# Designing a minibinder for an Archangiaceae kinase

The binder covers a surface where strands, a loop and a helix of the target meet, with aromatic side chains bordered by charged ones. The target is a serine/threonine protein kinase from Archangiaceae, possibly just one domain of it.

Target sequence: MVLSVLVSLLVVTAPSGDGWNTYANSRYGYSVAVPAGLQGQGESGNGDGQEFQDSTGKAVLKVWASPVVELDGTPESKTDLAWNRKAAVERWRKQKVRITYQPKGKGWWVLSGEDSQGRVLYLKQLEKEGVVYGFEWSHPKGAKAWQDATARIARDFKLP

Starting binder, 63 residues: NELEDFIKMDPGRQASMLRTYEVDYESAKAAGEEDDLSEGFLENYKALKAYFKKNYPEEAKKL

Backbone model:
Amino acid sequence: MVLSVLVSLLVVTAPSGDGWNTYANSRYGYSVAVPAGLQGQGESGNGDGQEFQDSTGKAVLKVWASPVVELDGTPESKTDLAWNRKAAVERWRKQKVRITYQPKGKGWWVLSGEDSQGRVLYLKQLEKEGVVYGFEWSHPKGAKAWQDATARIARDFKLP
Amino acid sequence: NELEDFIKMDPGRQASMLRTYEVDYESAKAAGEEDDLSEGFLENYKALKAYFKKNYPEEAKKL
Repeated sequence: MVLSVLVSLLVVTAPSGDGWNTYANSRYGYSVAVPAGLQGQGESGNGDGQEFQDSTGKAVLKVWASPVVELDGTPESKTDLAWNRKAAVERWRKQKVRITYQPKGKGWWVLSGEDSQGRVLYLKQLEKEGVVYGFEWSHPKGAKAWQDATARIARDFKLP
Repeated sequence: NELEDFIKMDPGRQASMLRTYEVDYESAKAAGEEDDLSEGFLENYKALKAYFKKNYPEEAKKL
């Protein structure tokens, strides 16, 4: 029982020497770079992903994957990249996020913006072999510690 | 207008945004998928980078 807990901690924390860590998701096979100073809040019960927060709770990295499914058996209910983007735009509109960056490419999209609470948000999703993978990085505007973290997270997000 | 939003950001935020443009562009380029980028991506990236280099030349050296 105690040994099982130690094994779980060793799997979650793999520091890179500059205080960054890697979270490797065993269910879906993706990995993400986790900024120094963020702590995992515990892998979700179904193993889809995890949320990481700094000591203040104001710098937050969420990462996950989910299968593409037809929620009600119709093509319109298929939870692909386009469906997920529409849902994200609607959610961010309700949160009063002003979108300032929204590129798309083959099999991926990004939404980034600023909310009314002074946060910067960056959300990326990719679809590969019937699975949608995503991360959302958010932090206080003007926080120098987080200034370059976004590009590193985006660069080092690896799909199986 | 993306340039109007960019101009209102502090230079640290501007540099961060240019680095995310670069990551997204280089990822598409490495995959041979430049033609799949959303319309105006390269034009916007070029315009924002040109503004940044003109207005913050010391910071632009660090990109």

All structures and outcomes here come from comparing computed models, not from measurement. Each step makes replacements in the binder and is judged against the current lead, initially the starting design.

## Step 1

Q: What do F to Q at position 6 and D to E at position 36 do?

A: The design is more likely to bind, by the model, and becomes the current lead. In the binder's first helix, F6 has no steady contact, whereas Q6 hydrogen-bonds to the backbone of target T100. Loop residue 36 still lies against target K106, and binder E2 now meets target T100, Y101 and Q102. The new polar contacts may explain the gain, though neither replacement is isolated.

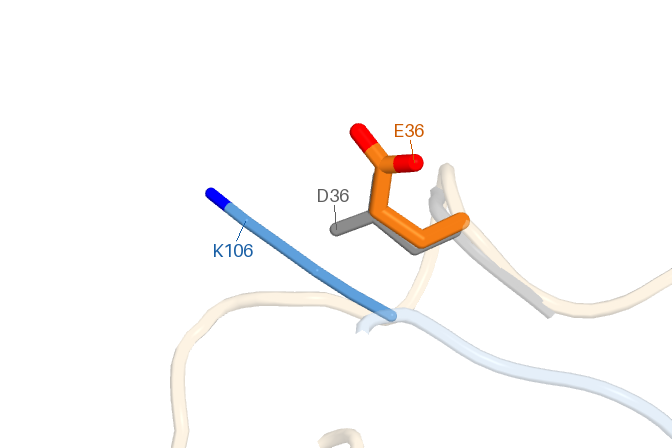
D to E at position 36 beside target K106, with old side chains gray, new ones orange and target residues blue. Here and below, any dashes link polar atoms that lie close in one sampled model; the description keeps to bonds found in a majority of the models.

## Step 2

Q: What follows from E to R at position 22 and S to E at position 27?

A: By the model, binding becomes more likely, and both are carried forward. Neither original second-helix residue holds a steady contact, nor does R22. E27, however, forms a salt bridge with target K124, a plausible source of the gain.

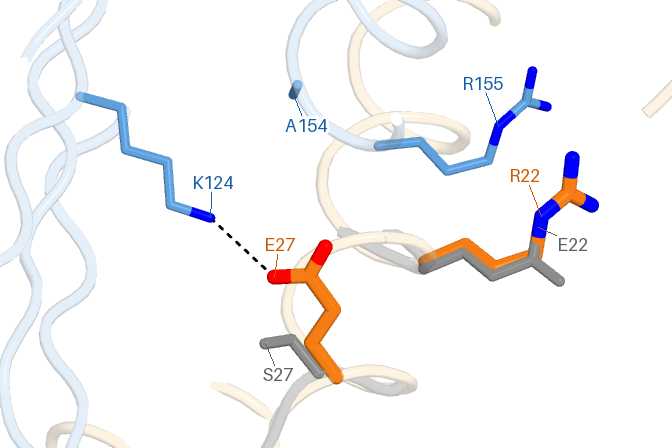
S to E at position 27 and E to R at position 22, with target K124, A154 and R155.

## Step 3

Q: How about E to M at position 33 and E to N at position 36?

A: This variant is far less likely to bind, by the model, and is dropped. Both loop glutamates rest against target K106 in the current lead, while the variant cannot be placed reliably. Removing negative charge beside a lysine may be the cost.

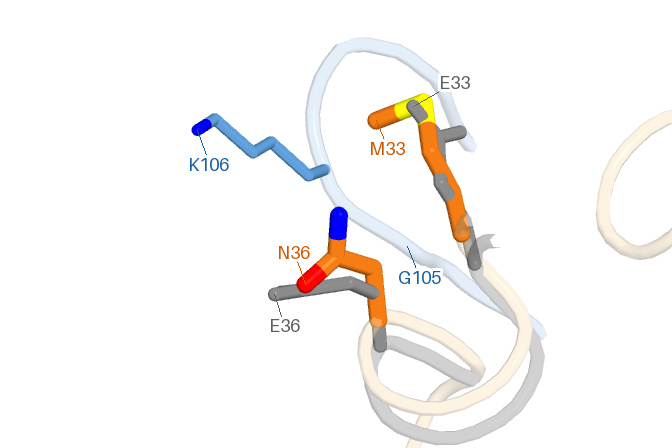
E to N at position 36 and E to M at position 33, near target G105 and K106.

## Step 4

Q: What comes of L to A at position 37 and S to M at position 38?

A: The model makes binding much less likely, so the current lead stays. There, binder L37 leans on target W108, and S38 hydrogen-bonds to the backbone of target K104. The variant's position is uncertain, but alanine would cover less of the tryptophan, and methionine lacks serine's hydroxyl.

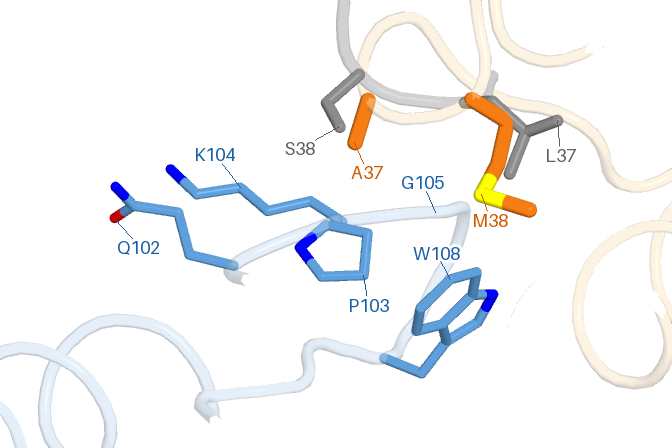
S to M at position 38 and L to A at position 37, overlaid on the earlier pose near target K104 and W108.

## Step 5

Q: What happens with T to I at position 20 and D to E at position 24?

A: The result is more likely to bind, by the model, and takes over as the current lead. In the second helix, I20 keeps threonine's contacts with target Y122, T150 and A151 and adds Y101. E24 retains aspartate's links to target Y101, W108 and K124, while also touching V110 and hydrogen-bonding to Y122. Extra hydrophobic bulk and longer reach together seem to outweigh a lost salt bridge between binder R19 and target D148.

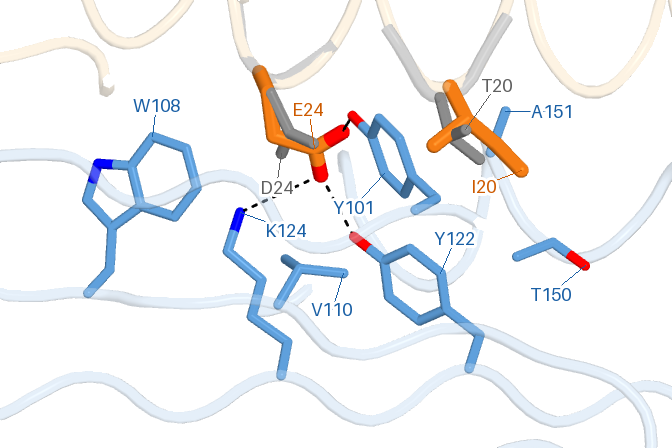
D to E at position 24 and T to I at position 20, among target Y101, W108, Y122 and K124.

## Step 6

Q: What about D to E at position 5 and E to D at position 33?

A: Predicted binding is far less likely, and neither is kept. In the current lead, binder D5 pairs with target R98 and touches T100, while E33 meets target K106. The variant has no dependable placement. Both charges are conserved, so side-chain length may matter.

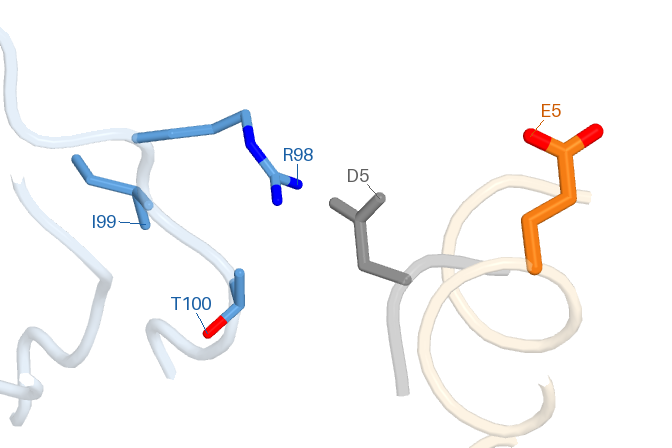
D to E at position 5, overlaid on the earlier pose beside target R98 and T100.

## Step 7

Q: Where do I to E at position 20 and E to D at position 24 take the design?

A: It is much less likely to bind, by the model, and is set aside. E20 loses target Y101 and A151. D24 keeps W108 and K124 but loses V110 and the tyrosine hydrogen bonds. Binder E2 also lets go. Since earlier leads carry D24, a charge in position 20's largely hydrophobic surroundings is the stronger suspect.

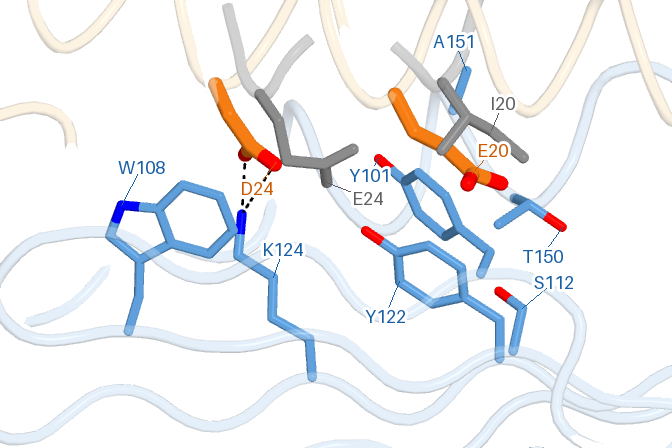
E to D at position 24 and I to E at position 20, with target Y101, Y122 and K124.

## Step 8

Q: How do G to S at position 12 and V to T at position 23 fare?

A: The model finds binding about as likely as before, so the current lead stands. In the second helix, S12 adds a hydrogen bond to target Q147. The more polar T23 keeps target A154 and R155 but loses A151. Gains and losses may cancel.

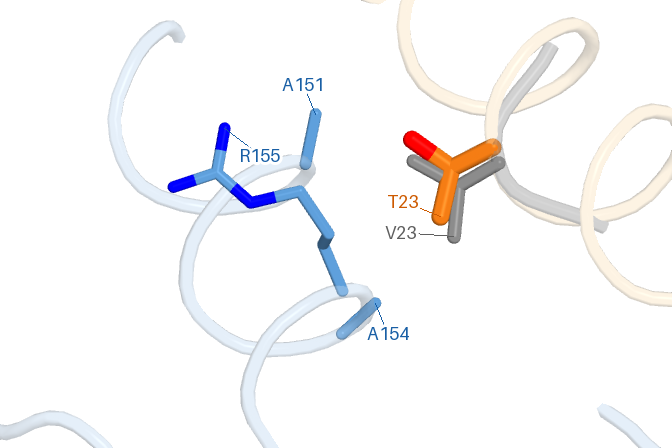
V to T at position 23, facing target A151, A154 and R155.

## Step 9

Q: What results from D to E at position 5 and R to L at position 19?

A: Binding is far less likely, by the model, which cannot settle on a placement; both are discarded. Binder R19 only grazes target D148 and A151 in the current lead. The replacement shared with step 6 suggests that target R98 suits the shorter acid, though it is never tested alone.

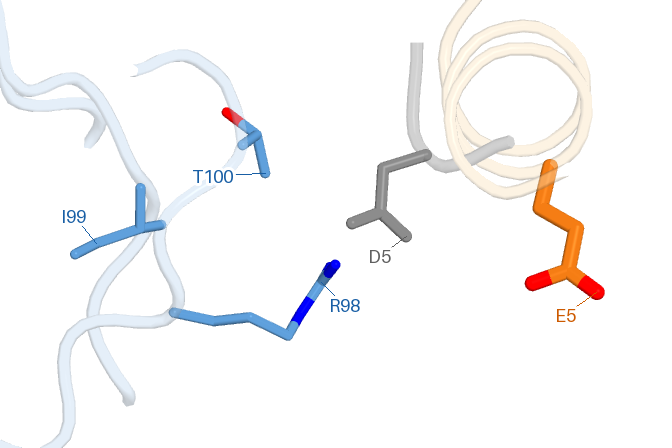
D to E at position 5, superimposed on the earlier pose near target R98, I99 and T100.

## Step 10

Q: What is the effect of I to L at position 20 and E to Q at position 27?

A: The predicted likelihood of binding is essentially unchanged, as is the current lead. L20 touches the same target residues as isoleucine. Q27 trades the salt bridge for hydrogen bonds to target K124 and the R155 backbone. Similar chemistry apparently serves at both sites.

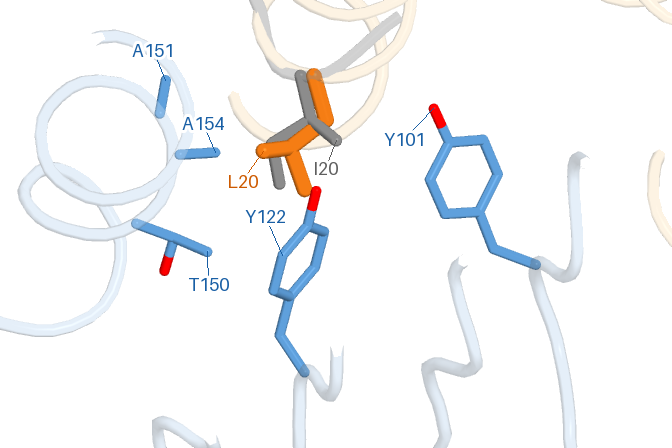
I to L at position 20, amid target Y101, Y122, T150 and A151.

## Step 11

Q: And R to M at position 13 with E to D at position 36?

A: The design is about equally likely to bind, by the model, and is not adopted. M13 keeps target Q147 but gives up V120 and the E114 salt bridge. It also removes a positive charge near target K141, which may compensate. D36 still meets target K106.

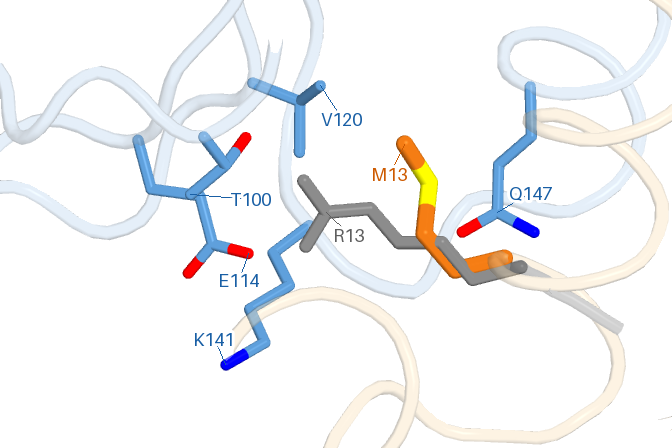
R to M at position 13, with target E114, V120, K141 and Q147.

## Step 12

Q: What do E to L at position 27 and F to R at position 41 bring?

A: The model rates binding far less likely, and the current lead holds. No reliable pose emerges. Leucine cannot pair with target K124, and arginine puts a charge where third-helix F41 covers target Y101 and P103. Because position 27 accommodates serine and glutamine, losing the ring may matter more.

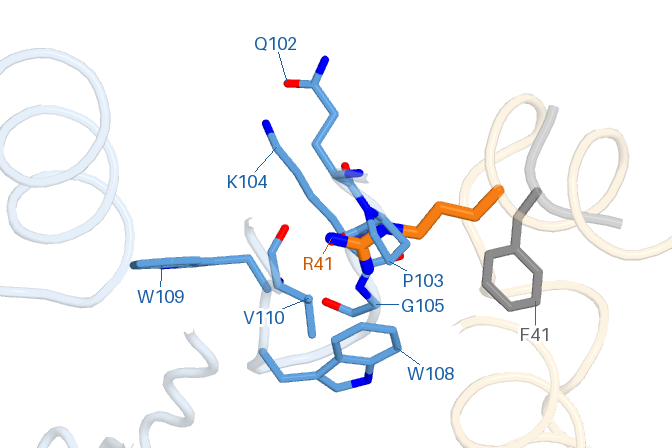
F to R at position 41, overlaid on the earlier pose near target P103 and W108.

## Step 13

Q: What happens given Y to L at position 21 and E to Y at position 36?

A: Both are left behind, as predicted binding becomes much less likely. The variant's placement is unresolved. It removes the binder's Y21 ring from target Y101 and an acid from beside target K106, and either loss could be responsible.

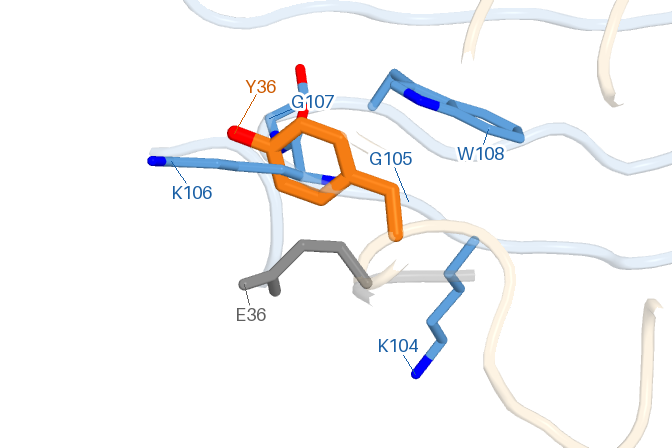
E to Y at position 36, overlaid on the earlier pose by target K106 and W108.

## Step 14

Q: How does the design respond to E to T at position 2 and G to A at position 12?

A: By the model, it is roughly as likely to bind, so nothing is carried forward. The shorter T2 only brushes target T100, Y101 and Q102, losing the Q102 hydrogen bond. A12 keeps glycine's backbone bond to target Q147. Binder R19 regains its salt bridge with target D148, perhaps offsetting the loss.

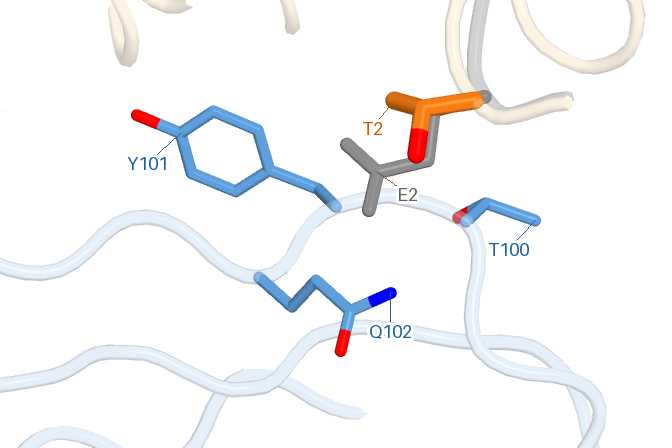
E to T at position 2, alongside target T100, Y101 and Q102.

## Step 15

Q: What about Q to R at position 6 and R to M at position 13?

A: This pair leaves binding far less likely, by the model, and is rejected. R6 keeps the bond to target T100's backbone, M13 touches only target K141, and binder E2 loses its contacts. M13 is tolerated in step 11, which points to R6 or the combination, though the contacts do not clearly explain so large a drop.

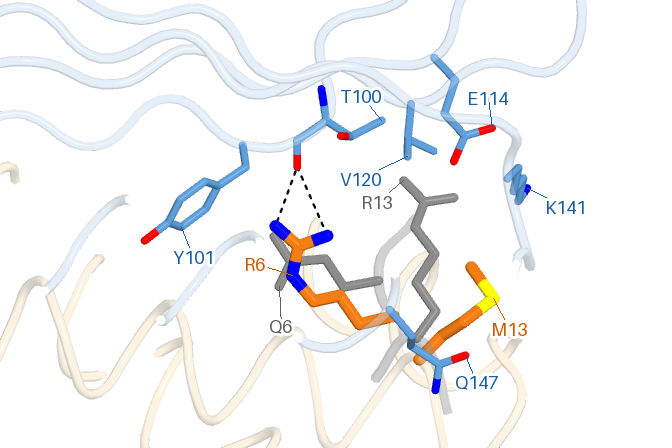
R to M at position 13 and Q to R at position 6, with target T100, E114 and K141.

## Step 16

Q: What follows E to D at position 2 and F to G at position 41?

A: The variant is much less likely to bind, by the model, and the current lead remains. Its pose is uncertain. Aspartate has less reach toward target Q102, and glycine leaves no side chain to cover target Y101 and P103. Steps 12 and 14 make the missing phenylalanine the likelier cause.

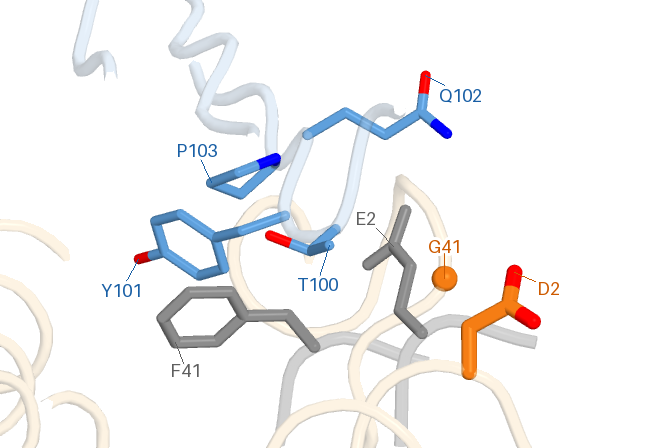
E to D at position 2 and F to G at position 41, overlaid on the earlier pose near target Y101, Q102 and P103.

## What the target wants

The best design comes from step 5 and carries the replacements of steps 1, 2 and 5. By the model, it is far more likely to bind than the start, with a confidently predicted interface.

Final sequence: NELEDQIKMDPGRQASMLRIYRVEYEEAKAAGEEDELSEGFLENYKALKAYFKKNYPEEAKKL

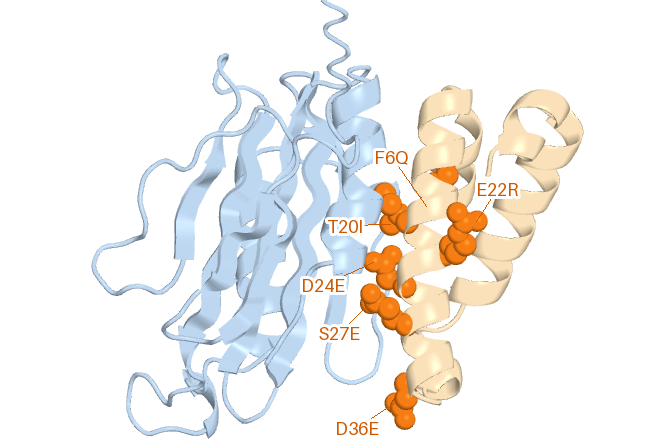
The final complex, with the target pale blue, the binder pale orange and side chains that differ from the start as orange spheres.

The predictions favor hydrophobic cover around target Y101 and W108: isoleucine or leucine at binder position 20, rings at 21 and 41, and leucine at 37. Around that core, they favor E24 reaching the target's tyrosines and K124, glutamate or glutamine at 27, D5 facing target R98, and acids at 33 and 36 beside target K106. Binder Q6 and S38 supply hydrogen bonds to the target's backbone.

They disfavor charge at 20, losing F41, lengthening D5, arginine at 6, and stripping acids from the binder's loop. Because replacements come in pairs, each single-position preference remains an inference.